Side-chain replacements in a nanobody directed at an archease domain-containing protein

Target, an archease domain-containing protein from Planctomycetota: MTPNVYRFEFERSVPIEEAEMSLHLALFAVEGLFGEARVRLDASYHVVEPCSAIVVDATTEVGAAVVRVFTSLLLHEFGGDGFSVRRAEPAPPAAVEGKAA

Starting nanobody (VHH): QVQLVESGGGLVQPGGSLRLSCVDSRSISGIYAHNWYRQAPGKERELVAALLLGVRAFYADSVKGRFTISRDNAKNTVYLQMRDLKPEDTAVYYCNLRIFFSSEPNPWGQGTQVTVSS

Backbone model:
């Protein structure tokens, strides 16, 4: 499976914690499609607070769905001017060692 | 016009507990997040906790394990149970709603002061 990673970068008007909250709403919505167990196993993300960025692993179909739902929520809540998104190099998994940020 | 009323703030010693309440005086459809924010003097307002779709909690890292958000649907009330309070938690706490498919600004309460000091 080829790595597929999306990087979301947020303007100053969008605090990173609010963006992460919207990501959790996206994760919960995707649970409705794939089930809680699949989302816990197949979805991952990483918050890059110094850069005001969130990196989402879209390599799995679950992760791809998370990216699509998250993008839709961000557009609704903050508008297209509040963030940018691009495909990026794979980031370390968010669950590595379970460390806080 | 939506009115949110926060209560339950006060002065407490480090390690203590408080339970904040936020009452919505109107029934609103389309709410997808019930939020608690806080603003310390000289700092920007920050998200503390959220209840997503009435069932899924999200917490800022600084309060995970210490704060619990919950809702009483019958009373249109959202709670923030704060335990193991620290001086860094001193702030005015505000509740806020995010409403889907609304053209009106998201409503905010007037805030309740929490002071953690020995």
């Amino acid at each position: 499976m080829t790595p597929n990673v999306y990087r979301f970068e947020f303007e100053r008007s969008v605090p990173i914690e609010e963006a992460e909250m919207s990501l959790h709403l996206a994760l919960f919505a995707v649970e409705g499609l794939f089930g809680e167990a699949r989302v816990r196993l197949d979805a991952s993300y990483h918050v890059v607070e110094p850069c005001s960025a969130i990196v989402v692993d879209a390599t799995t179909e679950v992760g791809a769905a998370v990216v699509r739902v998250f993008t839709s929520l961000l557009l609704h809540e903050f508008g297209g001017d509040g963030f940018s998104v691009r495909r990026a190099e794979p980031a370390p998994p968010a669950a590595v060692e379970g460390k806080a940020a | 016009q939506v009115q949110l009323v926060e209560s339950g703030g006060g002065l407490v010693q480090p390690g203590g507990s408080l339970r904040l309440s936020c009452v919505d005086s109107r029934s609103i459809s389309g709410i997808y997040a019930h939020n608690w924010y806080r603003q310390a003097p000289g700092k920007e307002r920050e998200l503390v906790a959220a209840l997503l779709l009435g069932v899924r909690a999200f917490y800022a890292d600084s309060v995970k394990g210490r704060f619990t958000i919950s809702r009483d649907n019958a009373k249109n009330t959202v709670y923030l149970q704060m335990r193991d309070l620290k001086p860094e938690d001193t702030a005015v706490y505000y509740c806020n709603l995010r409403i889907f498919f609304s053209s009106e600004p998201n409503p905010w309460g007037q805030g309740t002061q929490v002071t953690v000091s020995s």

The site is largely helical, with the target's hydrophobic Met21, Leu25 and Phe28 set among histidines and glutamates. In the starting binder, CDR2 covers this patch with Ala50, Leu52, Leu53, Val55 and Phe58. Binder Arg56 forms a salt bridge with target Glu31, and binder Arg98 pairs with target Glu18 and Glu77. All structures and binding changes described here are computational predictions, not experimental observations.

Residues are numbered sequentially along each chain, not by an antibody scheme. Every replacement is in the binder, and each mutant is built on and compared with the reference, the best design up to that point.

The first mutant combines Asn35Trp, Leu53Trp and Phe58Asn, and predicted affinity decreases. In the reference, Asn35 grazes target Met21, Leu53 lies against target Leu25 and Phe28, and Phe58 covers target Glu20, Met21 and His24. The mutant cannot be placed reliably on the target. Crowding by the tryptophans and loss of nonpolar surface at position 58 are both plausible causes.

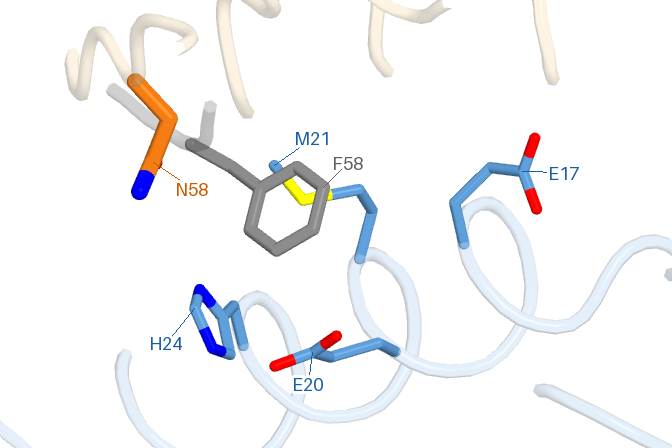
Phe58Asn beside target Glu17, Glu20, Met21 and His24, with the old side chain gray, the new one orange and target residues blue. These views use one predicted model apiece and draw its polar contacts as dashes; the text counts only contacts that most of the models share.

Phe58Ile alone comes out behind in the prediction. The aromatic ring resting on target Glu20, Met21 and His24 gives way to a smaller, branched side chain, and no dependable binding mode emerges. Keeping this position hydrophobic is apparently not sufficient in the starting sequence.

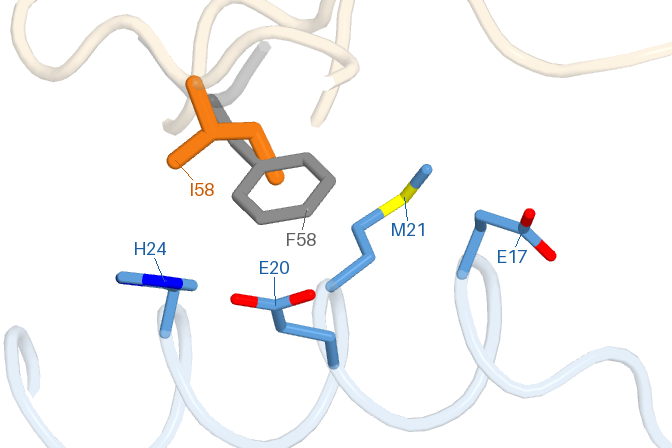
Phe58Ile with target Glu17, Glu20, Met21 and His24.

For Phe58Ser, Phe100Val and Phe101Gly together, the predicted effect is negative. Serine offers little to replace the ring's packing against the target helix, while the two CDR3 phenylalanines only brush target His76 in the reference. The mutant's placement is uncertain, and the cost cannot be divided among the three lost rings.

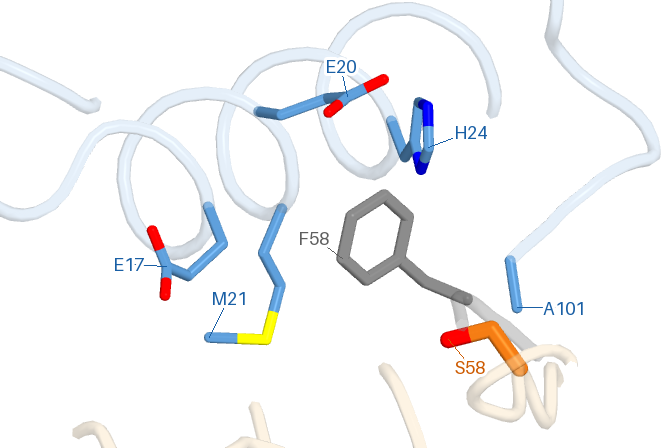
Phe58Ser near target Glu17, Glu20, Met21, His24 and Ala101.

With Asn35Tyr, Phe100Thr and Phe101Tyr, the mutant is inferior by the score. The original side chains make only marginal contact, Asn35 with target Met21 and the phenylalanines with target His76. Tyrosine may be too bulky at position 35, but there is no trustworthy complex in which to check this.

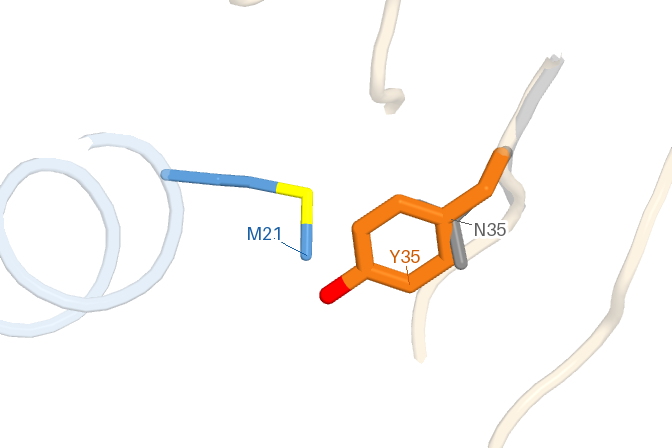
Asn35Tyr next to target Met21, with the mutant superimposed on the reference pose.

The combination of Asn35Leu, Phe58Ile and Phe100Ile decreases predicted affinity. All three new side chains are aliphatic, yet the binder finds no well-defined position. The change over target Glu20, Met21 and His24 may be enough to explain this, since Phe58Ile is already unfavorable alone in this background.

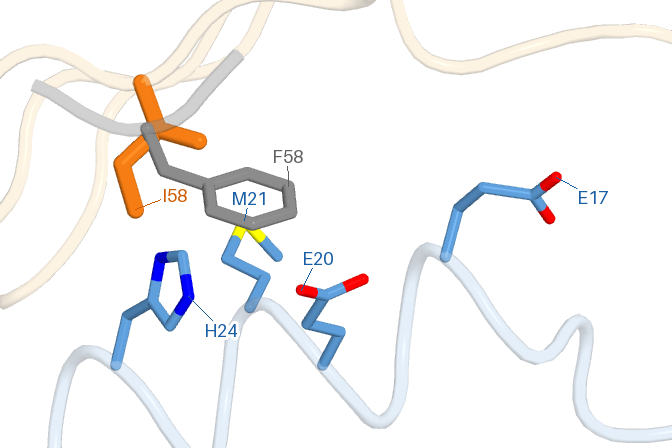
Phe58Ile and the neighboring target residues Glu17, Glu20, Met21 and His24.

A mutant carrying Tyr32Val, Arg56Gly and Phe100Leu comes out behind in the prediction. In the reference, Tyr32 touches target Leu25 and hydrogen-bonds to target Glu77, while Arg56 leans on target Phe28 and pairs with Glu31. Valine and glycine cannot supply these polar side-chain interactions, a likely cost, although the new geometry is unresolved.

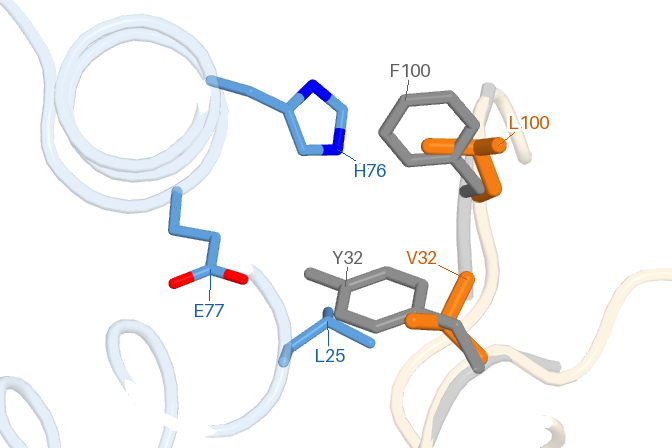
Tyr32Val and Phe100Leu superimposed on the reference pose, with target Leu25, His76 and Glu77.

Leu52Ile has a negative predicted effect. Leu52 sits centrally, against target Met21, His24 and Leu25, and its isomer yields no reliable complex. Isoleucine branches closer to the backbone, which may fit poorly with the surrounding side chains as they are arranged here.

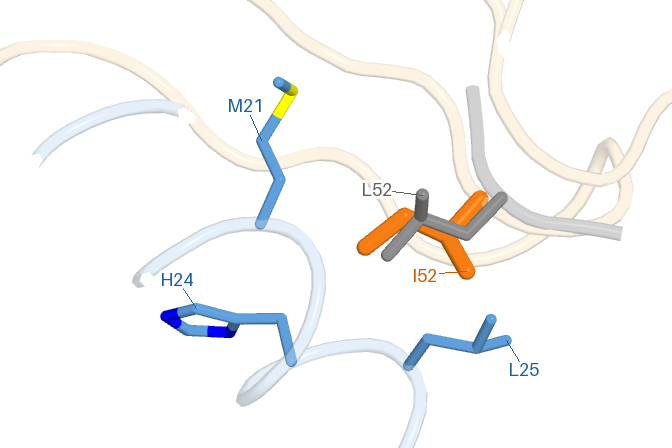
Leu52Ile facing target Met21, His24 and Leu25.

When Ala50Pro, Leu53Ile and Arg56Lys are made together, predicted affinity decreases. The original residues contact target Met21, Leu25, Phe28 and Glu31, whereas the new contacts cannot be assigned. Proline could distort the backbone, and lysine keeps the charge but lacks arginine's flat, hydrogen-bonding guanidinium group. Neither explanation is tested separately.

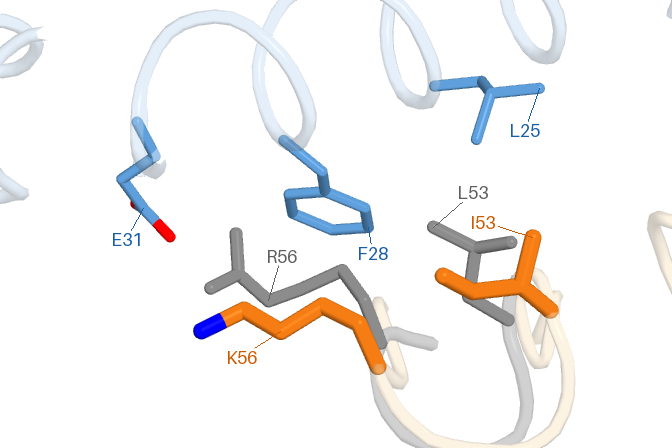
Arg56Lys and Leu53Ile with target Leu25, Phe28 and Glu31.

Arg56Leu alone is inferior by the score. Leucine could in principle still lie against target Phe28, but it cannot form the salt bridge with target Glu31, and the model settles on no convincing arrangement. This suggests that arginine's charge or reach matters here.

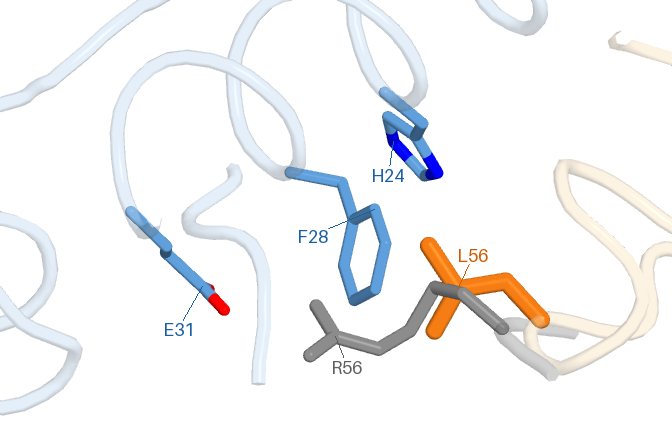
Arg56Leu beside target His24, Phe28 and Glu31.

Leu52Met comes out behind in the prediction, so the starting design remains the reference. A flexible, unbranched chain replaces the leucine against target Met21, His24 and Leu25. A compact, branched shape may suit this spot better, though the mutant's fit is too uncertain to show it.

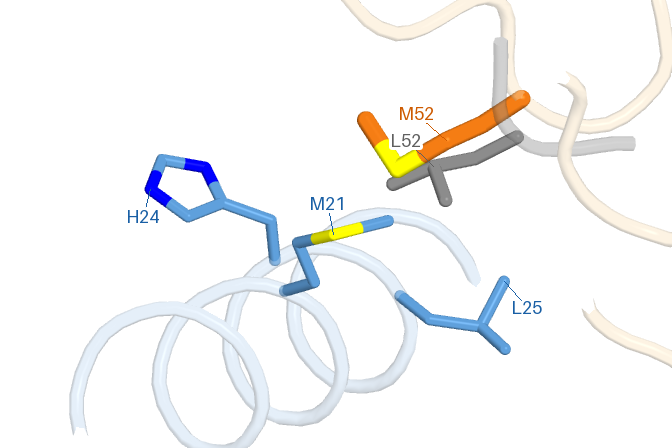
Leu52Met with target Met21, His24 and Leu25.

Ile31Phe increases predicted affinity and is carried forward. In CDR1, Ile31 has no persistent target contact, whereas the phenylalanine lightly touches target Leu25 and the binder shifts on the site. Binder Arg56 gains a hydrogen bond to target His24, Arg98 gains one to the backbone of target Glu18, and Phe100 settles against target Met21. Binder Tyr32 loses its contacts with target Leu25 and Glu77. The benefit probably owes more to this rearrangement than to the new ring's own contact.

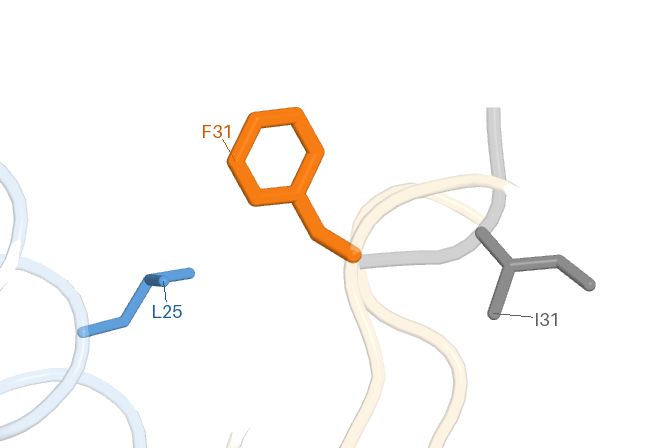
Ile31Phe next to target Leu25.

For Arg56Glu, Phe58Leu and Phe101Leu, the predicted effect is negative. In the new reference, Arg56 engages target His24, Phe28 and Glu31, and Phe58 still covers target Glu20, Met21 and His24. Phe101 rests on target Leu73 and His76, with a backbone hydrogen bond to Glu77. The mutant has no credible placement. Repulsion between the new glutamate and target Glu31 is a likely contributor, as is the loss of the two rings.

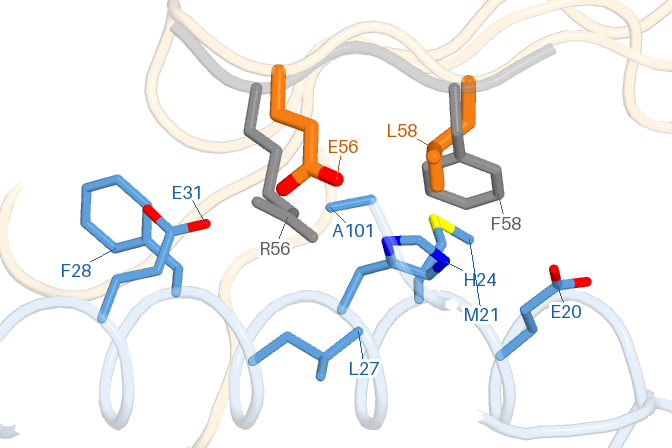
Arg56Glu and Phe58Leu among target Glu20, Met21, His24, Leu27, Phe28 and Glu31.

The mutant with Val55Ser, Ala57Thr and Phe58Ile comes out ahead in the prediction and becomes the reference. Ile58 keeps the ring's target partners, Glu20, Met21 and His24. Ser55 gives up valine's contact with target Phe28, and position 57 has no lasting contact before or after. Elsewhere, binder Leu52 trades target Leu25 for Met21, and Arg56 leaves target Phe28. Binder Phe101 gains target Leu25 but loses its backbone hydrogen bond to Glu77. These exchanges do not clearly explain the gain, and no single replacement can be credited. Given its earlier results, Ile58 seems to depend on context, perhaps the shifted pose or its new neighbors.

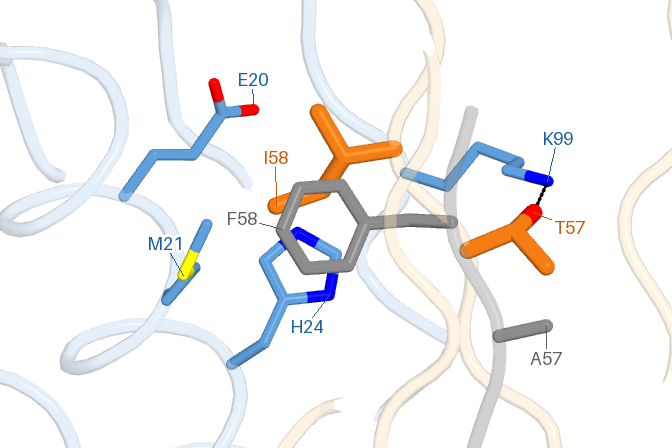
Phe58Ile and Ala57Thr with target Glu20, Met21, His24 and Lys99.

Phe100His leaves predicted affinity about the same and is not kept. Like phenylalanine, histidine lies against target Met21, Leu25 and Glu77, and it adds a hydrogen bond to Glu77. Binder Arg98 gains a salt bridge with target Glu18, and Phe101 gains contact with target Glu77. The cost of burying a more polar ring may offset these additions.

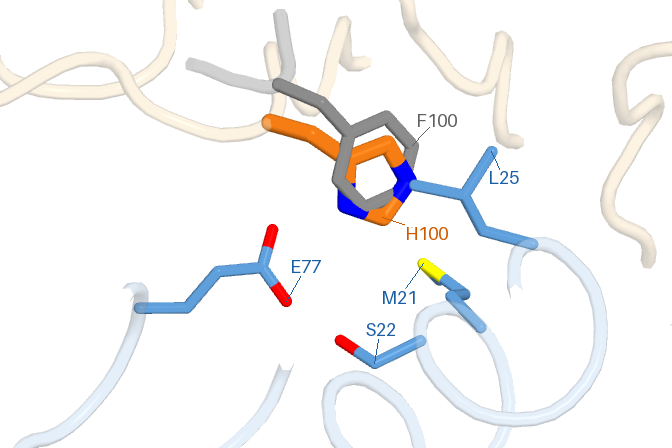
Phe100His among target Met21, Ser22, Leu25 and Glu77.

With Phe100Ser, predicted affinity decreases sharply. Serine is probably too short to span target Met21, Leu25 and Glu77 as the ring does, and no reliable complex is obtained. Since histidine is tolerated, the loss of size and flat packing surface is a likelier cause than polarity alone.

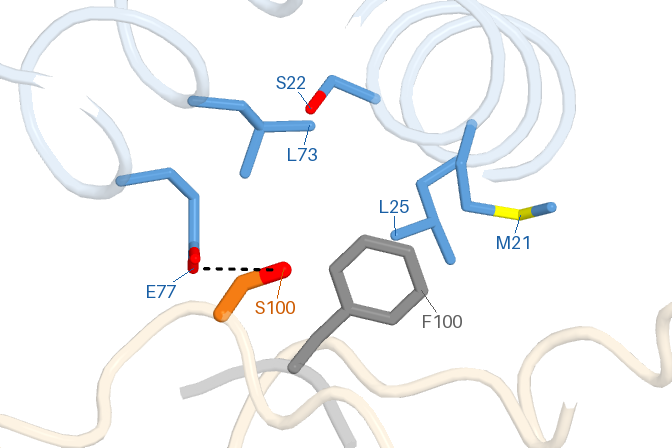
Phe100Ser with target Met21, Ser22, Leu25, Leu73 and Glu77.

Leu52Ile, made on the current reference, is superior by the score and is carried forward. The side chain's contact moves from target Met21 to His24, and binder Arg56 again lies against target Phe28. The same replacement is unfavorable in the starting design, so the intervening changes presumably create surroundings that suit isoleucine's shape.

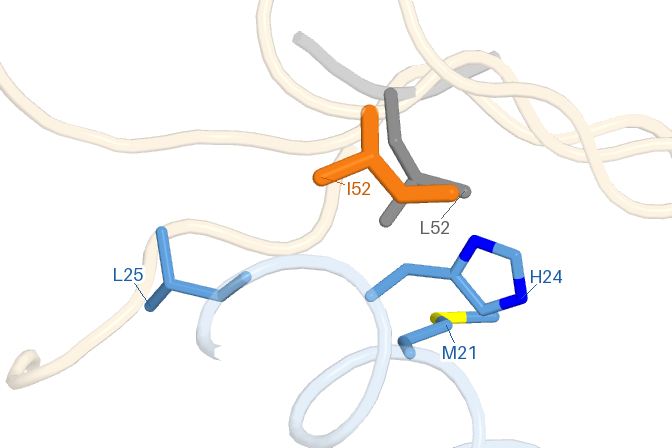
Leu52Ile alongside target Met21, His24 and Leu25.

Ser103Gly comes out about level in the prediction, and the reference is unchanged. Neither residue at this CDR3 position holds a steady contact with the target, which is consistent with a neutral result.

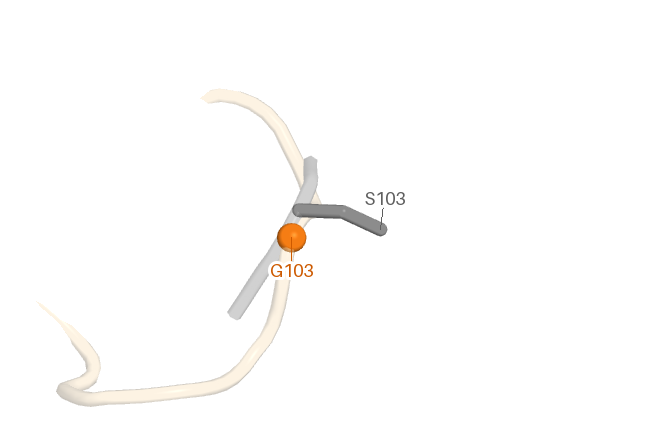
Ser103Gly, with no target residue close enough to be drawn.

The best design overall carries Ile31Phe, Leu52Ile, Val55Ser, Ala57Thr and Phe58Ile: QVQLVESGGGLVQPGGSLRLSCVDSRSISGFYAHNWYRQAPGKERELVAALILGSRTIYADSVKGRFTISRDNAKNTVYLQMRDLKPEDTAVYYCNLRIFFSSEPNPWGQGTQVTVSS

It comes out far ahead of the starting nanobody in the prediction, and its interface is modelled with moderate confidence.

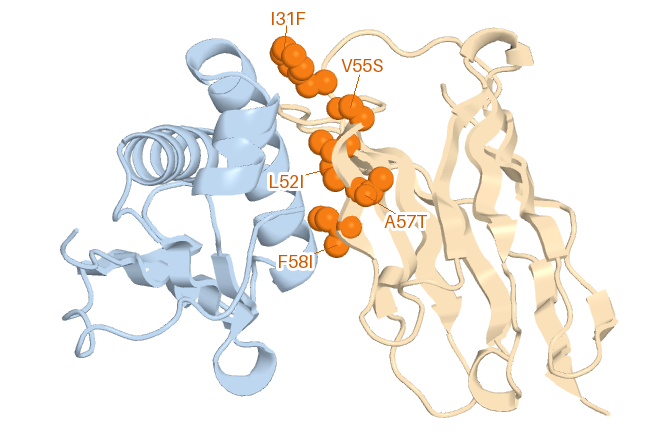
The whole final complex, with the target pale blue, the binder pale orange and side chains that differ from the start as orange spheres.

Against this target, the predictions favor nonpolar cover along the helix bearing Met21, His24, Leu25 and Phe28. Binder Leu47 and the small Ala50 meet target Met21, as does the polar Asn35. The branched Ile52 and Ile58 meet target His24, and Leu53 covers target Leu25 and Phe28. Rings at binder positions 31, 100 and 101 gather around target Leu25, with Phe101 extending to target Leu73 and His76. Position 100 appears to need bulk, accepting either phenylalanine or histidine.

At the acidic borders, the modelled interface relies on arginines. Binder Arg56 pairs with target Glu31, hydrogen-bonds to His24 and lies along Leu27 and Phe28. Binder Arg98, which is never varied, pairs with target Glu77 and hydrogen-bonds to Ser22 and the Glu18 backbone.

The predictions disfavor serine at binder position 100 and, in the starting background, methionine at 52. Every mutant that replaces Arg56 also falls behind, as do those that enlarge Asn35, alter Leu53 or put a small polar residue at 58, although among these only Arg56Leu is tested alone. Isoleucine at 52 and 58 appears in favored designs only alongside other changes, so a conservative replacement that loses in one setting can merit another test once the pose has shifted.